The target is endoribonuclease YbeY from the Patescibacteria group: MSIRLEINNATKEKIDAKILKTAAKVFGKKMKINKQTVSVAFVDQAKIKKLNQQYRGLNRVTDVLSFADSGQSLGELIICYPQIKRQAKQMRQAIQTELVFIFIHGLLHLVGYDDATDKGRKEMTGLGKKLSNQILITN

The starting binder is an antibody Fv: VH: QVQLVQSGAEVKKPGASVKVSCKASGYIFLEYNMHWVRQAPGQGLEWMGNIQLFFGRTNYAEKFKNRVTMTRDTSISTAYMELSRLRSDDTAVYYCARLLNNNYYDYWGQGTLVTVSS VL: DIVMTQSPLSLPVTPGEPASISCRSSQNADPNNPINSLEWYLQKPGQSPQLLIYKISNRFSGVPDRFSGSGSGTDFTLKISRVEAEDVGVYYCFQRSLGSQTFGQGTKVEIK

Predicted structure:
Amino acid sequence: MSIRLEINNATKEKIDAKILKTAAKVFGKKMKINKQTVSVAFVDQAKIKKLNQQYRGLNRVTDVLSFADSGQSLGELIICYPQIKRQAKQMRQAIQTELVFIFIHGLLHLVGYDDATDKGRKEMTGLGKKLSNQILITN
Amino acid sequence: QVQLVQSGAEVKKPGASVKVSCKASGYIFLEYNMHWVRQAPGQGLEWMGNIQLFFGRTNYAEKFKNRVTMTRDTSISTAYMELSRLRSDDTAVYYCARLLNNNYYDYWGQGTLVTVSS
Amino acid sequence: DIVMTQSPLSLPVTPGEPASISCRSSQNADPNNPINSLEWYLQKPGQSPQLLIYKISNRFSGVPDRFSGSGSGTDFTLKISRVEAEDVGVYYCFQRSLGSQTFGQGTKVEIK
């Protein structure tokens, strides 16, 4: 069981995103998802700020935006890699650790989890940590 | 609060087209996807398709794929469903309904009756 | 396509009595999978459909606890423990899975 992952880097940065294929495999197995496609685009801070304004009405940088679909594609994730690096530094974690956590968080949104409530946020954070740990151990 | 207000009833002849609008208010339009469902008189609900409002990407039920076009105008928070080459069995009430991610349809439009008669 | 078959199609009830509606899918779409759903909608006379139950058994916000959903595999049930006059209308089960979105035929619930 696996999610088909399409990754596009729209930045000038070199981004090692190989771990995201492992993450998609682990997530797909856990959630019993097979043969659906997820598109990931890496963008810079200016681009994601503009997208966040258009999508959510928020004129600020965010780490990820999730755009769910109801067809053959599960949806799209737009990830701001500079923001991931900043967050990793703040938490004194490896960049790849933060990238995996934010990617899994985005996937949880695509499948219908919602962090607008305390209950939803706790559930998403707990499941996100569990899956992230599994992915990092097996890689 | 959250409202989906659809355009008024229409009477069409076979072979014509109809375009139904669904104007959203009370929420951030682009955060949701819009789905279209129809109901023939005395019959059940039938899913027609959806539009992912941010990118404009569509998915259509195979039955309607060659006759339906779903669009939106983000500047006025309005989704559209156009059905072409109308037949008498297209007589139905057409509903829009919003979907957050892959959750559920929490709000529906009031419905638009389209009557196709020769 | 996945066919959703409801039983009964017509259900006359006396207020205060229980009611039960069955829904069967032609294929096991695994509605416990997060990307899939088995939902119940009520369409009251002259109104648009309204959500009652999602993911087989979760009541939507504001839905009274007399409504409950259950089931697994291909067999699902909506129960109303004590029917009230405001519960009249047509009940639809709905499945959503990858590339398939299908309503049942509906069950008309009405007061005897």

On the target, the heavy chain covers helical Tyr55 and Arg56, strand residues Phe67, Ala68 and Glu76, and the loop at Asp69. The light chain reaches toward Met31, Ile33 and Val111. Numbering is sequential along each chain, and residues without a heavy-chain or light-chain label are the target's. All structures and binding outcomes here are computed, and none comes from an assay.

Heavy-chain E31A, Q52N and N103R together are expected to reduce affinity. Heavy-chain Ala31 stays against Tyr55, heavy-chain Asn52 hydrogen-bonds to Glu76 and the Ala68 backbone, and heavy-chain Arg103 forms a salt bridge with Asp114. Light-chain Asn33 loses a hydrogen bond, but the contacts mostly look favorable and do not explain the result.

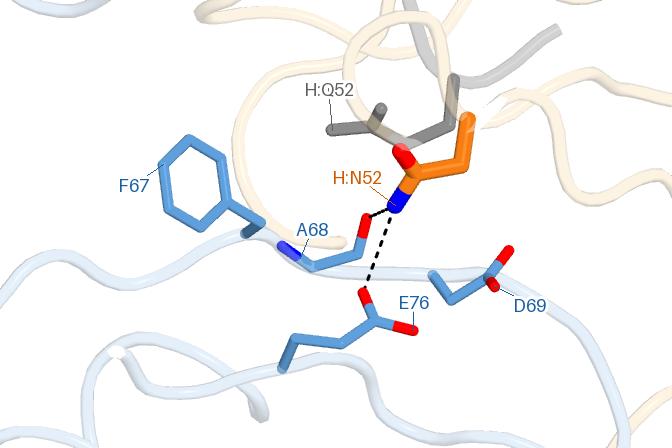
Heavy-chain Q52N near Phe67, Ala68, Asp69 and Glu76, with the old side chain gray, the new one orange and target residues blue. In every panel, a dashed line is a polar contact in that particular model; the discussion ignores those that don't recur across predictions.

With heavy-chain I28M, in CDR-H1, predicted affinity is essentially unchanged. Methionine lies against Arg56 as isoleucine does and also reaches Gly57, so either hydrophobic side chain seems adequate. The starting design remains the current lead.

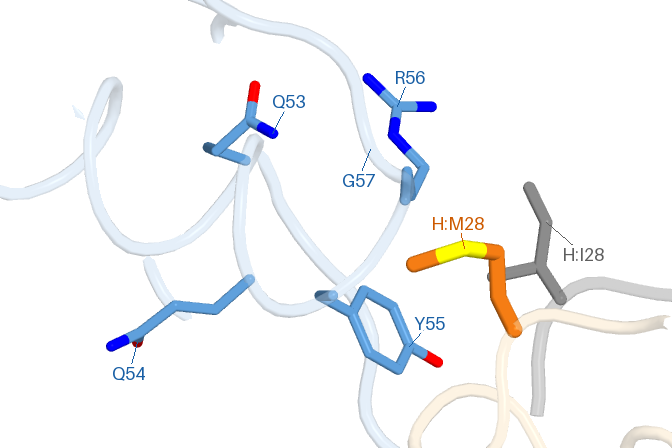
Heavy-chain I28M beside Tyr55, Arg56 and Gly57.

Pairing heavy-chain E31Y with Q52S is expected to reduce affinity sharply. The original residues sit by Tyr55 and by Phe67 and Ala68, respectively. The variant cannot be placed reliably on the target, so there are no new contacts to interpret.

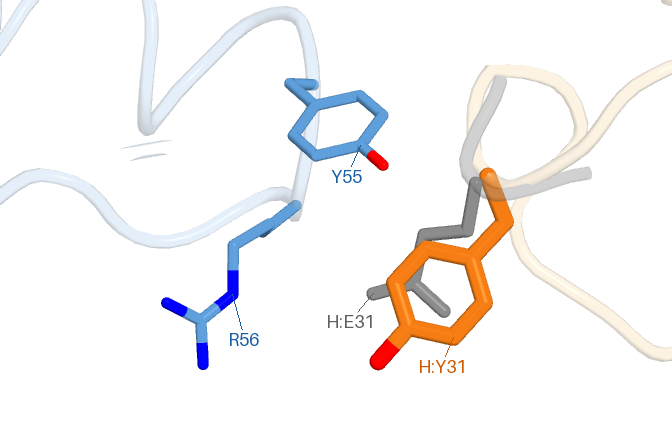
Heavy-chain E31Y near Tyr55 and Arg56, with the variant superimposed on the earlier design's pose.

For heavy-chain L30I with H35Y, the expectation is reduced affinity. Heavy-chain Ile30 adds Phe67 to its Tyr55 contact, while heavy-chain Tyr35 only grazes Ser70, like the histidine before it. Nearby, heavy-chain Phe54 loses Leu51 and heavy-chain Phe55 loses Phe67, so disturbed CDR-H2 packing may be the cost.

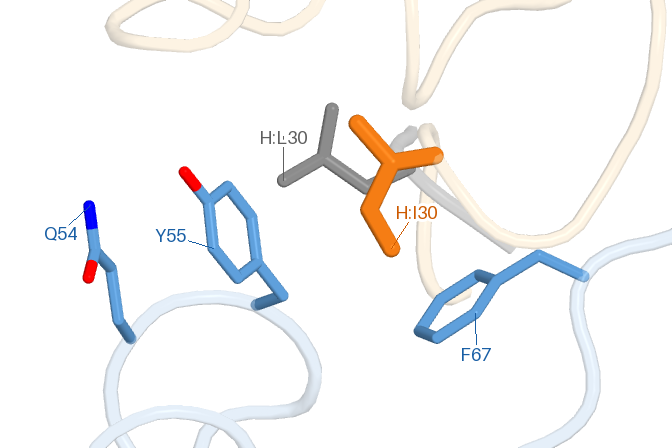
Heavy-chain L30I with Gln54, Tyr55 and Phe67.

Light-chain P34L and N58D are expected to enhance affinity, and this variant becomes the current lead. In CDR-L1, leucine keeps proline's contact with Met31 and exchanges Val111 for Tyr113. In CDR-L2, aspartate turns a position with no stable partner into a salt bridge with Lys119. Both the hydrophobic fit and the charge pairing could contribute.

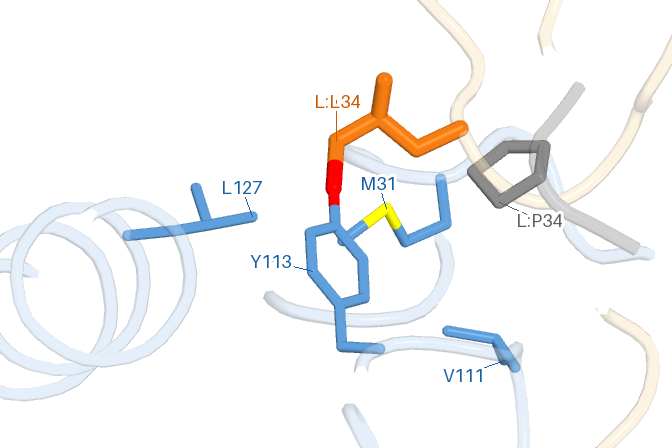
Light-chain P34L among Met31, Val111, Tyr113 and Leu127.

Combining heavy-chain Q52W, F55R and N101Q is expected to reduce affinity greatly. The tryptophan spreads from Asp69 to Ala68, Gly75 and Glu76, but the longer glutamine largely loses asparagine's hold on Ala68, His109 and Gly112. Heavy-chain Arg55 gives up the Phe67 contact and pairs with Glu76, while heavy-chain Arg57 loses that same salt bridge. The new charge may merely displace an existing one at the expense of aromatic packing.

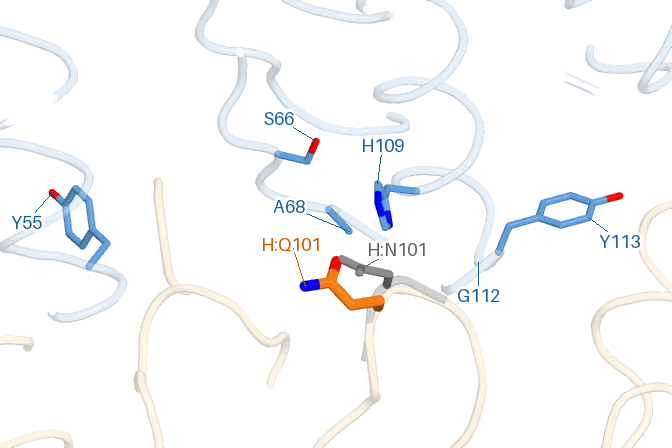
Heavy-chain N101Q near Ala68, His109 and Gly112.

Heavy-chain N59G with light-chain N32D and G99A gives an expected reduction in affinity. Glycine cannot keep the asparagine's hydrogen bond to Asp69 or its contact with Gly71, a plausible cost. Light-chain Asp32 gains Met1 and a backbone hydrogen bond with Ile33, but light-chain Asp30 loses its salt bridge to Lys32. Light-chain Ala99 makes no lasting contact.

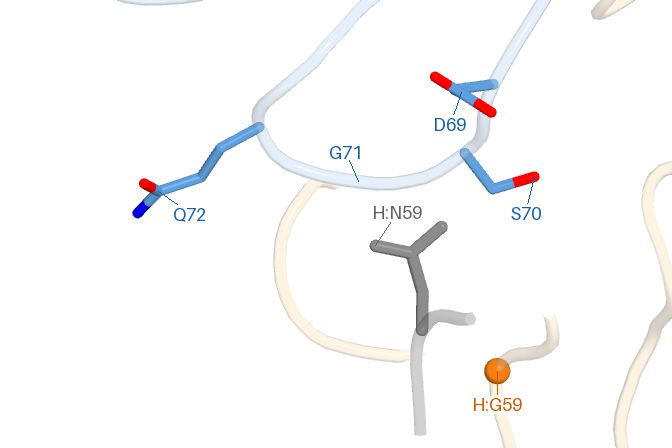
Heavy-chain N59G beside Asp69, Ser70, Gly71 and Gln72.

When heavy-chain F54Y and F55L accompany light-chain L34D, affinity is expected to fall steeply. No dependable complex emerges. The mutations alter both phenylalanines around Phe67 and put a charge where leucine meets Met31 and Tyr113. Disrupted hydrophobic packing is a reasonable guess, though no single mutation can be blamed.

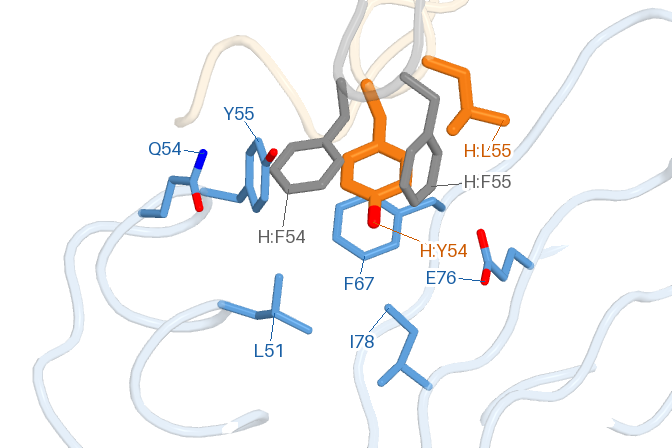
Heavy-chain F54Y and F55L with Leu51, Gln54, Tyr55, Phe67 and Glu76.

Light-chain I35T is expected to leave affinity about the same and is not kept. The smaller, polar threonine gives up isoleucine's contacts with Ile33, Leu74 and Val111, and light-chain Leu34 slips off Met31. This patch may contribute less than its appearance suggests.

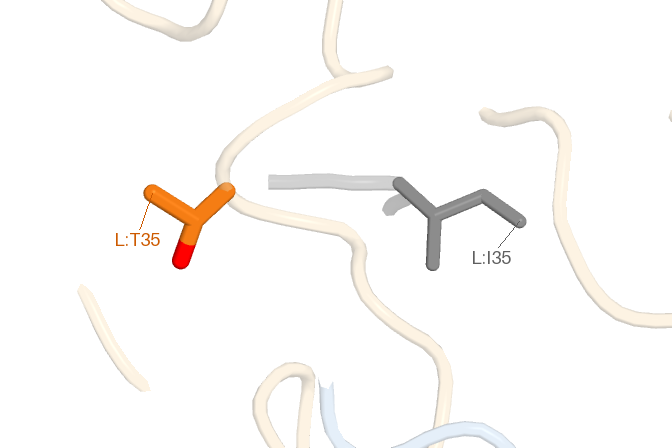
Light-chain I35T, with the old binder superimposed on the new pose and no target residue close enough to draw.

On its own, heavy-chain E31R is expected to enhance affinity, and it joins the current lead. Glutamate only brushes Tyr55 and Arg56, whereas arginine lies against Tyr55 and hydrogen-bonds to it. A long side chain with a hydrogen-bonding tip seems to suit this tyrosine, even with the positive Arg56 next door.

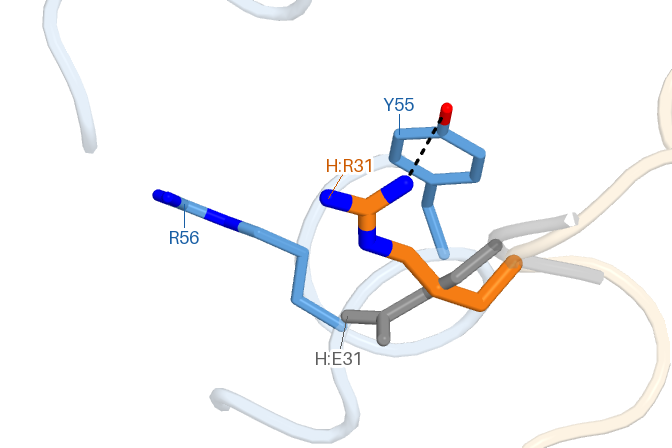
Heavy-chain E31R beside Tyr55 and Arg56.

Heavy-chain R31I plus light-chain Q101K is expected to reduce affinity markedly. Isoleucine still touches Tyr55 but cannot supply arginine's hydrogen bond. Lysine preserves glutamine's bond to the Ser70 backbone while adding a charge. The lost bond may matter, but the contacts hardly account for so large a drop.

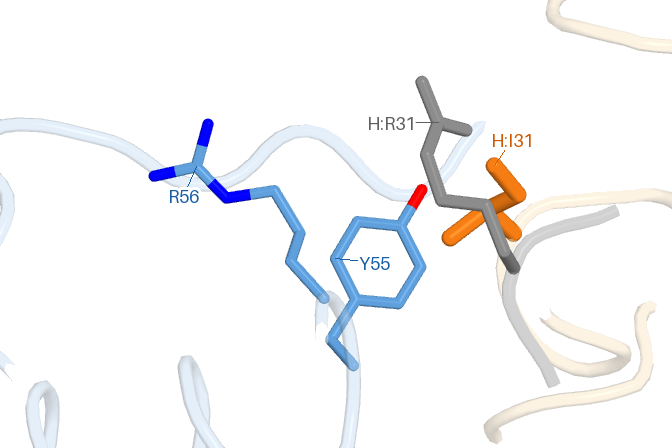
Heavy-chain R31I next to Tyr55 and Arg56.

After heavy-chain N102Y, in CDR-H3, expected affinity holds steady. Asparagine's hydrogen bond to the Leu110 backbone gives way to a tyrosine that rests against Asp114 and hydrogen-bonds to it. The exchange appears even, and the current lead keeps asparagine.

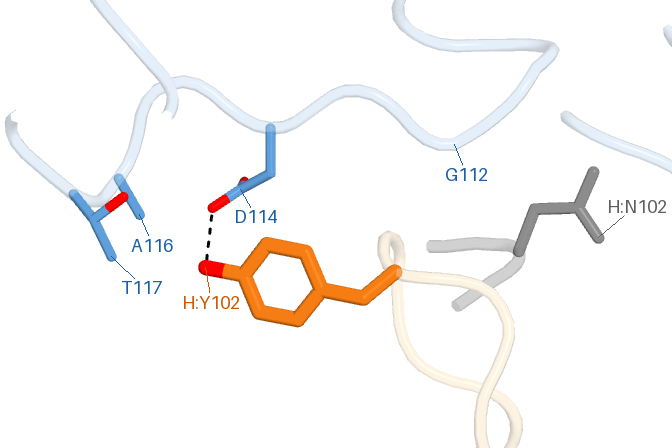
Heavy-chain N102Y near Gly112, Asp114, Ala116 and Thr117, with the old binder superimposed on the new pose.

Light-chain A29V and N32L bring no appreciable change in predicted affinity and are set aside. Neither original CDR-L1 residue engages the target consistently. Valine stays clear too, and leucine only skims Met31 and Lys32, so the added hydrophobic surface seems to find little to bury.

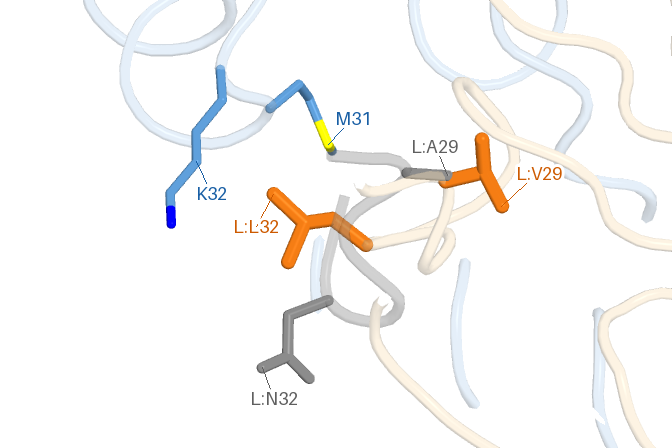
Light-chain N32L and A29V with Met31 and Lys32.

Heavy-chain F54V is expected to reduce affinity. The phenylalanine spans Leu51, Gln54, Tyr55 and Phe67, whereas valine reaches only Phe67. Heavy-chain Gln52 gains hydrogen bonds to the target backbone, but these apparently cannot replace a large ring bridging helix and strand.

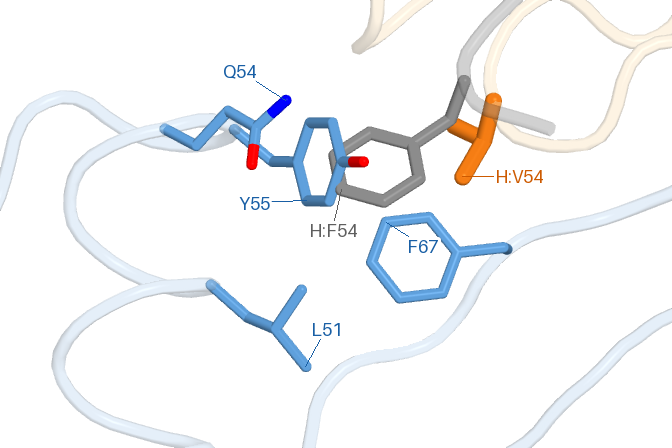
Heavy-chain F54V among Leu51, Gln54, Tyr55 and Phe67.

Heavy-chain N103R with light-chain A29V and N32L leaves expected affinity much as it was. Arginine trades asparagine's hydrogen bond to the Gly112 backbone for packing against Gly112 and Asp114 and a salt bridge with Asp114. Neither light-chain position engages the target. The charge pairing is not enough in this combination, and the current lead stands.

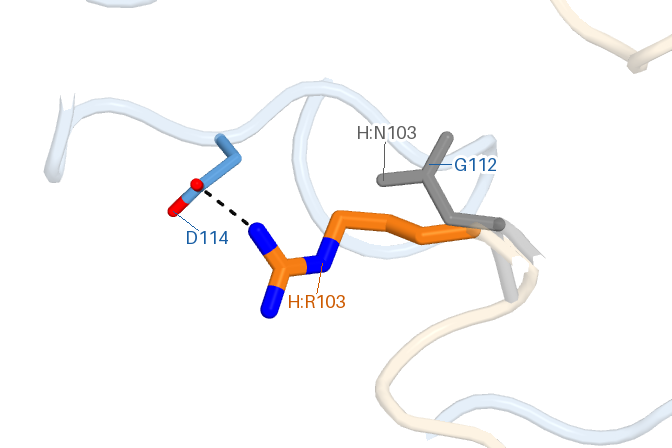
Heavy-chain N103R beside Gly112 and Asp114.

Heavy-chain N103R with light-chain A29V and S97P is expected to enhance affinity, and all three enter the current lead. The arginine makes the same Gly112 and Asp114 contacts, and neither light-chain residue has a stable target partner. This variant differs from the previous one only in having light-chain Pro97 and retaining light-chain Asn32. Proline might stiffen CDR-L3 in a useful shape, but the contacts do not explain the difference.

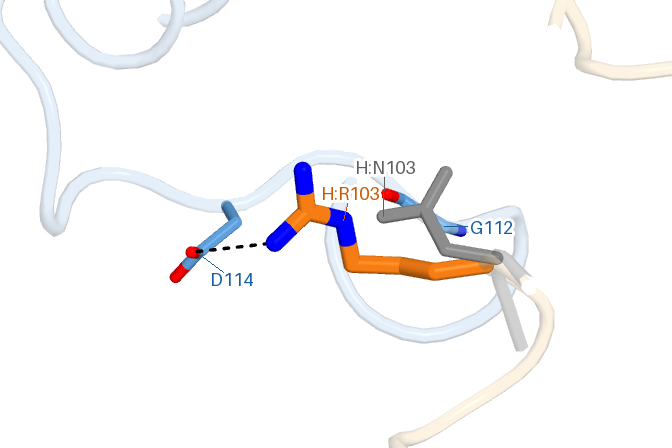
Heavy-chain N103R with Gly112 and Asp114.

With heavy-chain R31G, affinity is expected to decline, so the arginine stays. It lies along Tyr55 and Arg56 in the current lead, while glycine scarcely reaches Tyr55. This supports a direct role for the side chain, although added loop flexibility could also contribute.

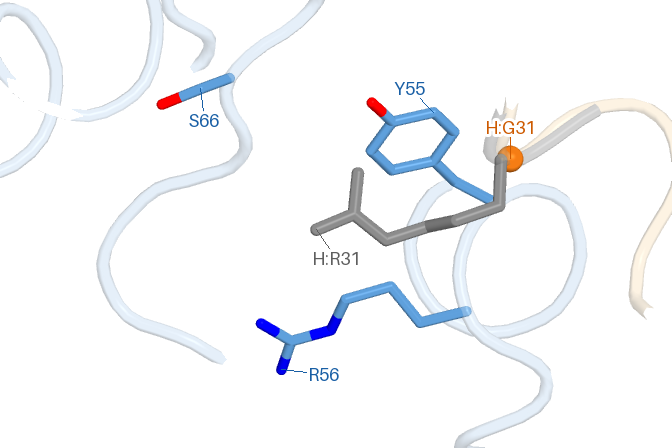
Heavy-chain R31G near Tyr55, Arg56 and Ser66.

The best design overall carries heavy-chain E31R and N103R with light-chain A29V, P34L, N58D and S97P. Its interface is modelled with confidence, and it is expected to have much higher affinity than the starting Fv.

Its sequence is: VH: QVQLVQSGAEVKKPGASVKVSCKASGYIFLRYNMHWVRQAPGQGLEWMGNIQLFFGRTNYAEKFKNRVTMTRDTSISTAYMELSRLRSDDTAVYYCARLLNNRYYDYWGQGTLVTVSS VL: DIVMTQSPLSLPVTPGEPASISCRSSQNVDPNNLINSLEWYLQKPGQSPQLLIYKISDRFSGVPDRFSGSGSGTDFTLKISRVEAEDVGVYYCFQRPLGSQTFGQGTKVEIK

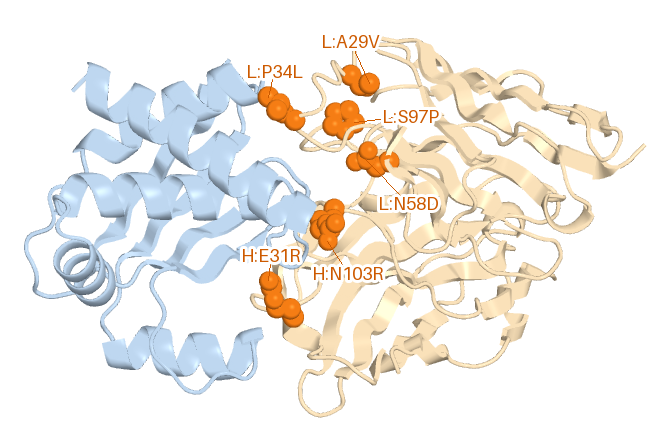
The final complex, with the target pale blue, the binder pale orange and side chains that differ from the start as orange spheres.

Against this target, the predictions most clearly favor phenylalanine at heavy-chain 54, spanning Leu51 to Phe67, and arginine at heavy-chain 31, against Tyr55. Around them, the best design keeps heavy-chain Phe55 on Phe67, heavy-chain Arg57 paired with Asp69 and Glu76, and compact polar residues at heavy-chain 52, 59 and 101 along Ala68 and Asp69.

With support only from combined mutations, the predictions also favor hydrophobic light-chain Leu34 by Met31, acidic light-chain Asp58 opposite Lys119, and basic heavy-chain Arg103 opposite Asp114 alongside light-chain Pro97. Heavy-chain 28 and 102 and light-chain 35 tolerate the substitutions tried. The predictions argue against shrinking heavy-chain 31 or 54 and, less directly, against putting charges at the hydrophobic positions or trading established packing for extra polar contacts.